Minibinder variants against 4-hydroxybenzoyl-CoA thioesterase

The target was 4-hydroxybenzoyl-CoA thioesterase from Bacillaceae.

Target sequence: MNKIDYQFKVNFGDTDAAGIVFYPNYYRWMDQATHHFFTTLGFPTSTLIRDEKVGTPIIESKCNFKFPLFFDDEVTIESTMTEMKEKVFTIEHVFLKDGNKIAGGYEVRAWCDISGERPKAIAIPNEVRDAVEKMKLIAQS

Starting binder sequence: MRFKFGKGSYTIKFVWEDPYGNLYDVTVDFPAKIEKKDDKYVVSFTVNVLMISEEGARVEMNYVYEGFEFDTKEEAEDFINKFLDSLENN

The predicted pose of the binder on its target:
């Protein structure tokens, strides 16, 4: 199973008055990790949106966070493509701090044509499927 | 509202716009407690977030916070009330 790492540092503006990470930032960081995943595969989100009129909106997400994050914490999100259906894919995210898992969850997203008034789910291109499979084979070597 | 020694649960509802302009109906449930263990006051709370978009996308996030120890009841109460205030102001 192949994984792609996204690293970030918690900024002061990411925390609330109690000094704990403000919860919508976890949503934002998972979204950034997914963007990084596709950039690493050779399909940057900006290119998908601008040139292909493709977006990947979230259909479902569930995440559990057991340990708070604080200002200046350094975090790695390990992201794995765990399922790829015709039009829908699932990415698993694991948050690590100091080598310890502090959170985990998943995002289910659709591959969508966004050129019209409403997003329309379309088939995931074979080149994207092939890139995921190639990454998987390299990780096994 | 000021949380006192014991336990309580608070619910906050609001509309949140993500960086991409998507609107979510957000519900936050905040069950919390302060317990005396030995000579310390221990705060535990959970932040349960449910976000539902206009298109029906569903995002669920659960945060468990345990083991915040304080020497006095007042310190424990101040800590959790500061956190409640931050939830209401964001």

All structures and binding effects here were computed rather than measured, and may be mistaken.

Design 1. N62Y was predicted to diminish binding relative to the starting binder, the first reference. N62, on binder strand 4, had made backbone hydrogen bonds with target C63 and F65 and a further hydrogen bond to target N64. The variant could not be placed reliably on the target, perhaps because a bulky ring was hard to accommodate beside the paired strands.

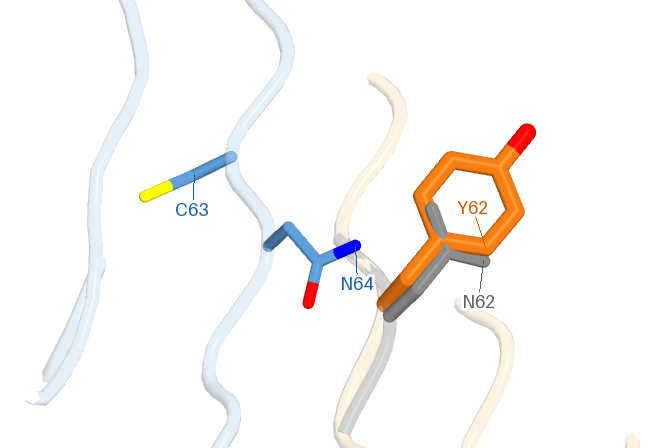
N62Y beside target C63 and N64, with the old side chain in gray, the new one in orange and target residues in blue. In every panel, a dashed line is a polar contact in that particular model; only those that persist from model to model count as bonds in the text.

Design 2. N62T was predicted to be harmless. Threonine preserved the backbone pairing but gave up the hydrogen bond to target N64, suggesting that this bond was dispensable. Elsewhere, binder F79 gained contact with target A18, while some contacts with target Y27 and D16 disappeared. The reference kept N62.

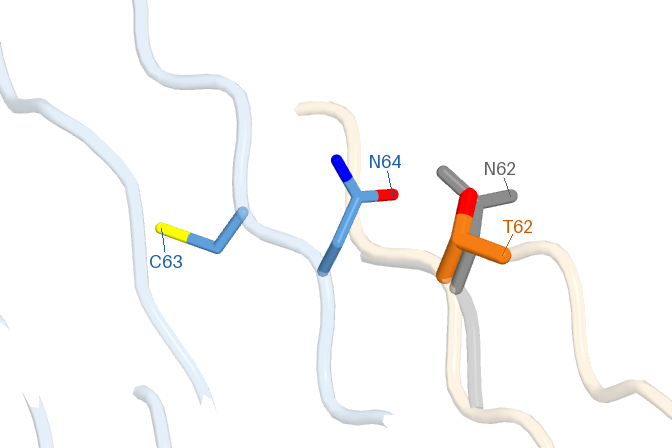
N62T with target C63 and N64.

Design 3. With A57L, the binder was predicted to bind far more weakly. The methyl group of A57, on strand 4, had rested against target I59. No dependable binding arrangement emerged for leucine, which may have needed more room than the closely paired strands allowed.

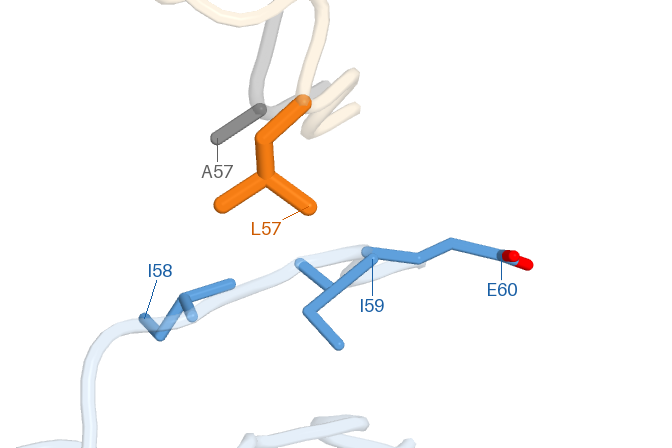
A57L overlaid on the reference pose, near target I58, I59 and E60.

Design 4. V59R was expected to reduce affinity sharply. Binder V59 had projected from strand 4 onto target Y27 and S61, and the variant's position on the target was uncertain. A long, charged side chain was probably a poor substitute for a compact, nonpolar one that also favors strand structure.

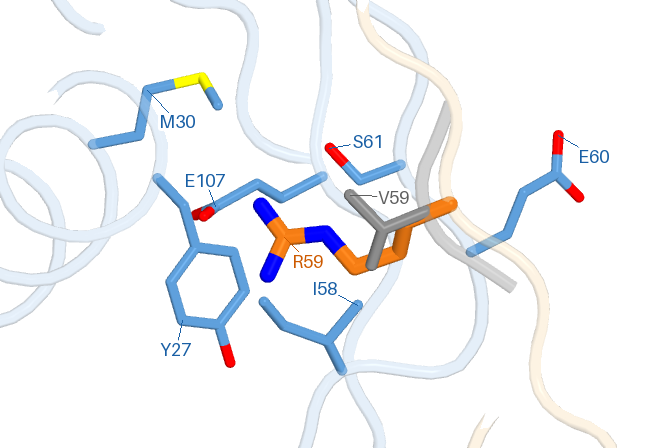
V59R superimposed on the reference pose, among target Y27, M30, I58, E60, S61 and E107.

Design 5. V64E/F83K was predicted to boost binding. On strand 4, E64 retained the backbone bond with target F65 and added a salt bridge to target K66. On helix 1, F83 had lain against target D16 and I20, whereas K83 formed a salt bridge with D16. Binder Y65 also traded target I20 for K66 and F67. Both replacements supplied a complementary charge, so neither could be credited alone. This design became the reference.

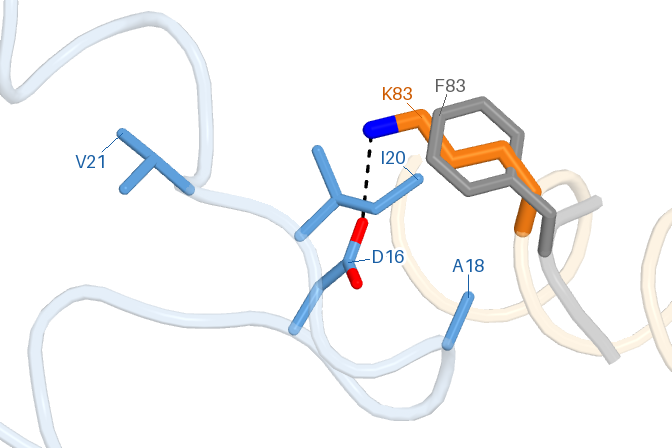
F83K with target D16, A18, I20 and V21.

Design 6. V59A underperformed badly in silico. Alanine trimmed the strand 4 side chain that had met target Y27 and S61, and the complex could no longer be modelled with confidence. Taken with V59R, this suggested that the site needed a nonpolar group large enough to fill it.

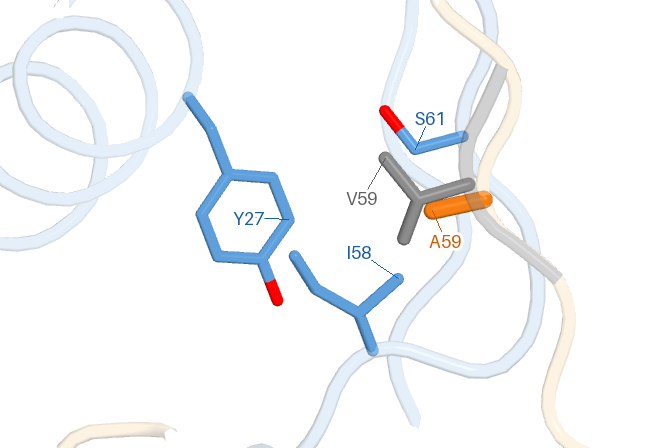
V59A with target Y27, I58 and S61.

Design 7. V28W was predicted to be very harmful. V28, on strand 2, had only grazed target Y23; tryptophan lay against target F22 and Y23 and hydrogen-bonded to the latter. Meanwhile, binder Y65 returned to target I20 and left K66 and F67. The large ring may have won its local contacts by disturbing the fit elsewhere.

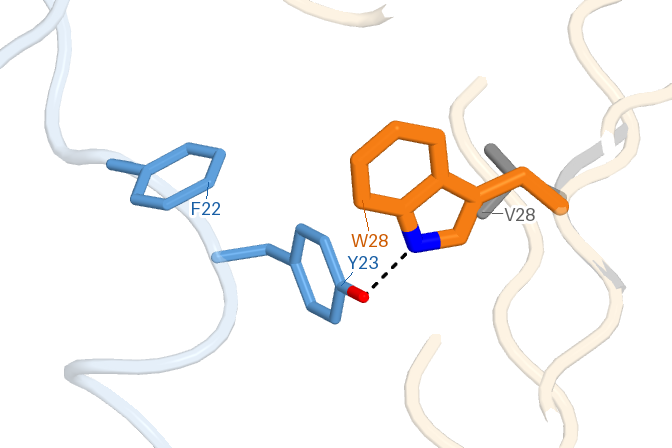
V28W beside target F22 and Y23.

Design 8. Y63W was expected to reduce affinity. Y63, on strand 4, had sat among target Y23, Y26 and F65 and hydrogen-bonded to the backbone of Y23. Tryptophan kept these aromatic neighbors without the bond, while binder M61 lost contact with target Y23 and binder F68 with target I20. The wider ring possibly crowded the site.

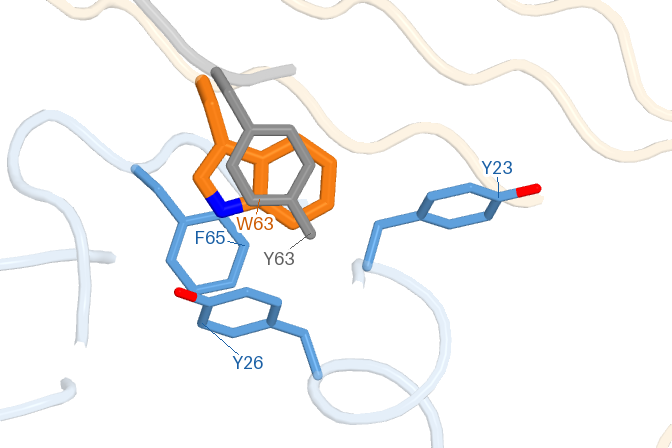
Y63W among target Y23, Y26 and F65.

Design 9. E60N/Y63L left predicted binding about unchanged and was not carried forward. N60 kept the strand 4 backbone bonds to target S61 and C63 and the contact with target K62. L63 still met target Y23, Y26 and F65, though it could not make tyrosine's hydrogen bond. Nonpolar packing apparently sufficed there, although the two replacements could have offset each other.

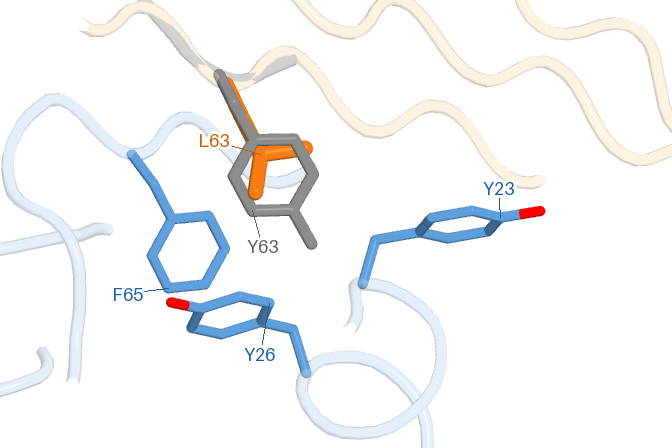
Y63L among target Y23, Y26 and F65.

Design 10. The R58M/N62I variant was predicted to bind much more weakly. Both strand 4 positions kept their backbone bonds, but the hydrogen bond to target N64 vanished, as did the contacts of binder M61 with target Y23 and binder F68 with target I20. These positions may have been exposed enough to prefer polar side chains, but the effects of the two replacements could not be separated.

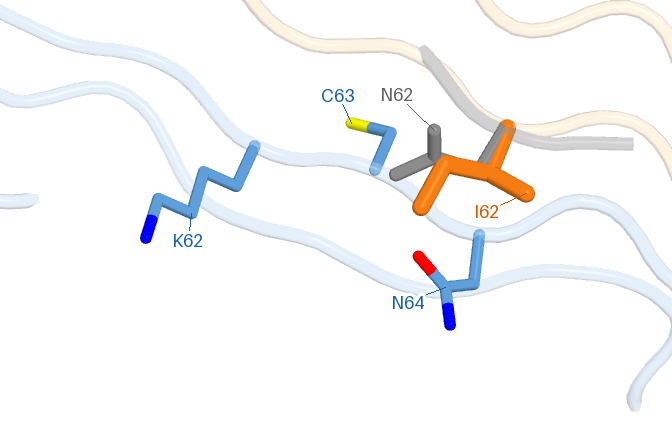
N62I with target K62, C63 and N64.

Design 11. N62M/L87W was predicted to diminish binding greatly. M62 kept the strand pairing but not the bond to target N64. On helix 1, L87 had touched target Y23; W87 also reached target F22 and hydrogen-bonded to target D16. As with V28W, binder Y65 exchanged target K66 and F67 for I20. Extra bulk near target Y23 may again have shifted the fit, though methionine could also have been responsible.

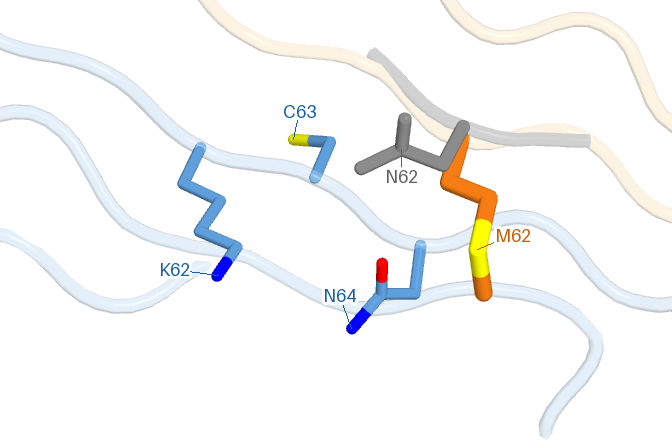
N62M with target K62, C63 and N64.

Design 12. R58V underperformed the reference in silico. Like arginine, valine made backbone hydrogen bonds from strand 4 to target I59 and S61, and nothing changed elsewhere. The contacts did not explain the decline.

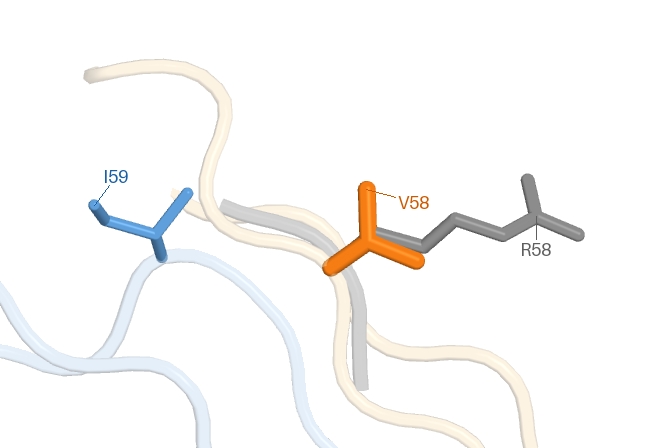
R58V beside target I59.

Design 13. F14K was expected to enhance affinity. Both phenylalanine and lysine at this strand 1 position merely brushed target Y23, so the contacts offered no reason for the gain. A charged side chain may simply have suited a partly exposed site. F14K joined V64E/F83K in the reference.

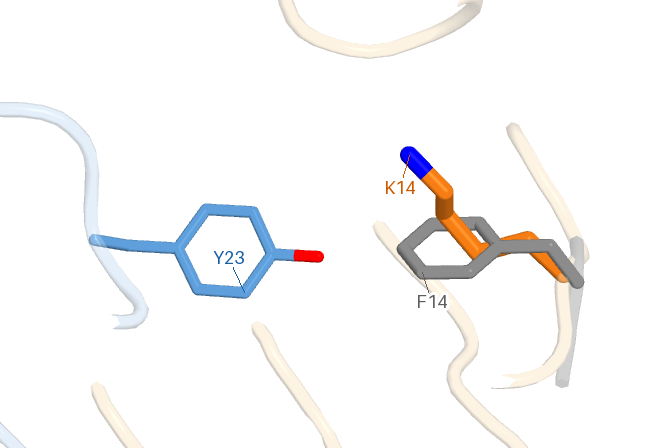
F14K beside target Y23.

Design 14. Y24W/K83L was predicted to be strongly harmful. Binder Y24, on strand 2, had hydrogen-bonded to target Y27, while K83 on helix 1 had paired with target D16 and touched A18. The replacements removed both the hydroxyl and the positive charge, and no trustworthy model of the complex resulted. Either loss, or the bulk of tryptophan, could have mattered.

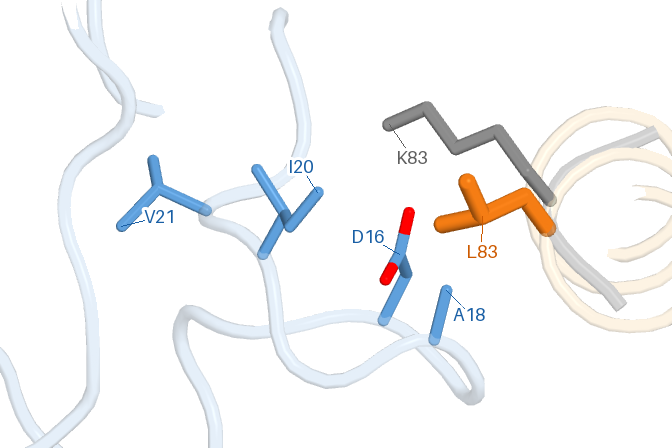
K83L overlaid on the reference pose, near target D16, A18, I20 and V21.

Design 15. T11I/N62D performed on a par with the reference in silico and was set aside. Position 11, on strand 1, had no consistent target contact with either side chain. D62 held the backbone pairing without the bond to target N64. As with threonine, a small polar side chain seemed sufficient there.

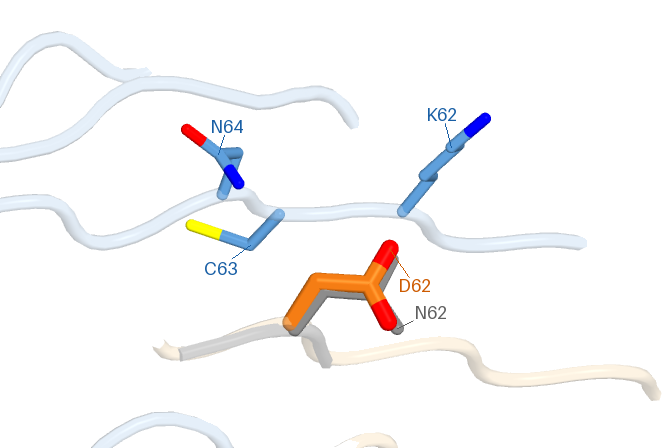
N62D with target K62, C63 and N64.

Design 16. Weaker binding was predicted for K82Y. On helix 1, K82 had leaned against target A17, whereas tyrosine found no lasting partner. Binder S86 also lost its hydrogen bond to the backbone of target A17, suggesting that the helix sat less closely against this target loop.

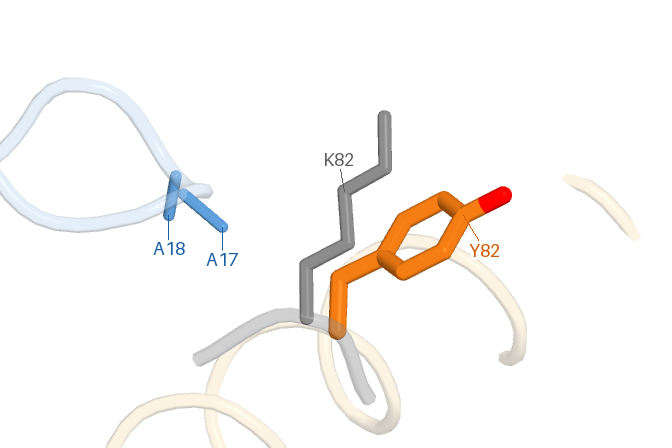
K82Y with target A17 and A18.

Design 17. With Y63F, the binder was predicted to bind far more tightly. Removing the hydroxyl eliminated the hydrogen bond to the backbone of target Y23, but the ring stayed among target Y23, Y26 and F65. Nearby on strand 4, binder M61 exchanged target Y27 for F65. The hydroxyl may have cost more to bury than its bond repaid, and a plain phenyl ring presumably fitted better than leucine or tryptophan. Y63F was added to the reference.

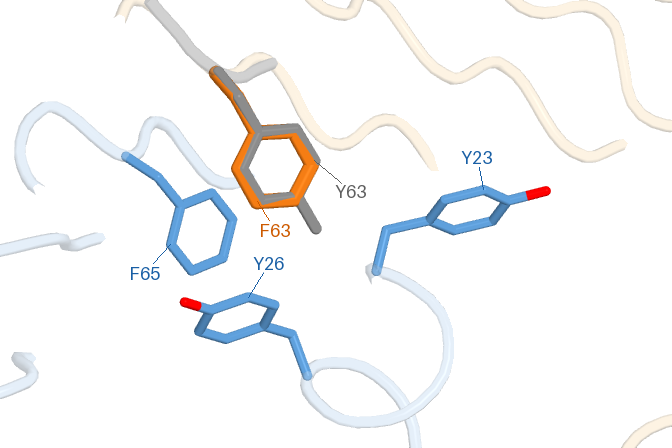
Y63F among target Y23, Y26 and F65.

Design 18. F45G was predicted to be harmful. F45, on strand 3, had covered target I20, which glycine could not reach. Binder E64 still touched target K66 but lost the salt bridge, and binder Y65 parted from target K66 and F67. Removing the ring probably left a gap and may also have loosened the binder's sheet.

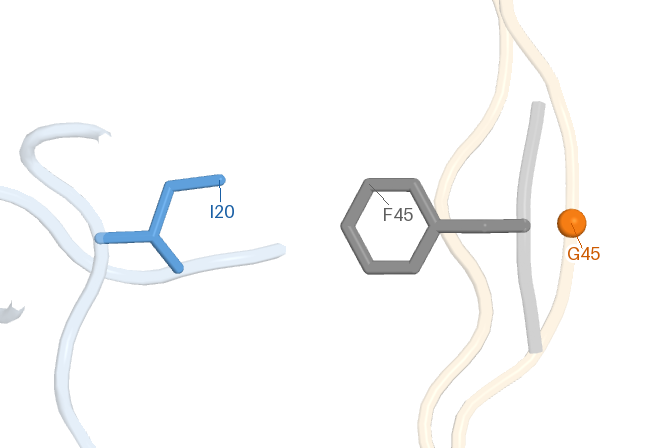
F45G beside target I20.

Design 19. E60S was expected to leave affinity much the same. Serine maintained the strand 4 backbone bonds with target S61 and C63 and still touched target K62. Glutamate's charge apparently added little, despite the neighboring lysine. The reference kept E60.

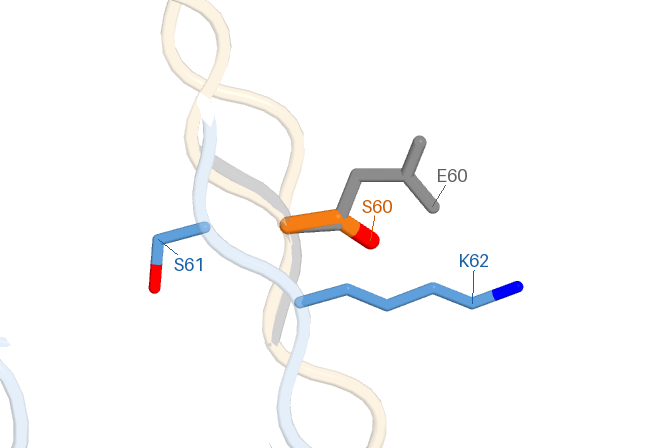
E60S with target S61 and K62.

The best overall was design 17, which carried F14K/Y63F/V64E/F83K. It far outperformed the starting binder in silico, and its interface was modelled with confidence.

Final binder sequence: MRFKFGKGSYTIKKVWEDPYGNLYDVTVDFPAKIEKKDDKYVVSFTVNVLMISEEGARVEMNFEYEGFEFDTKEEAEDFINKKLDSLENN

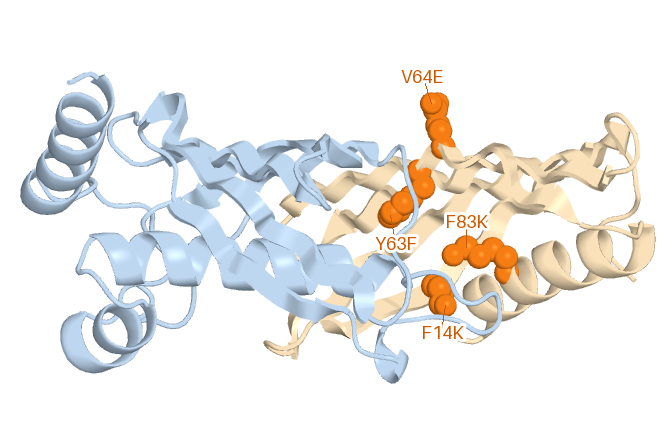
The final complex, with the target in pale blue, the binder in pale orange and the side chains that differ from the start as orange spheres.

The predictions favored a binder whose strand 4 paired, backbone to backbone, with target I59, S61, C63 and F65. Along that strand they preferred closely sized nonpolar side chains: alanine at binder position 57 against target I59, valine at 59 against target Y27 and S61, and especially phenylalanine at 63 among target Y23, Y26 and F65. Binder positions 60 and 62 tolerated small polar alternatives, while 58 did better with arginine than valine.

Around this strand, the best model placed binder W16, D18 and Y24 against target Y27 and bonded binder Y20 to target D31 and H35, though none of these was varied alone. The predictions favored keeping a large nonpolar group at binder position 45 over target I20, and lysine at 82 beside target A17. They also favored lysine at 14 and, tested as a pair, glutamate at 64 and lysine at 83 opposite target K66 and D16.

They disfavored leucine at binder position 57, arginine or alanine at 59, tryptophan at 28 or 63, and tyrosine at 62 or 82. Isoleucine or methionine at 62, methionine at 58, tryptophan at 24 or 87 and leucine at 83 were suspect, but appeared only in combinations. Overall, matching side-chain size and charge to each site seemed to serve predicted binding better than accumulating contacts.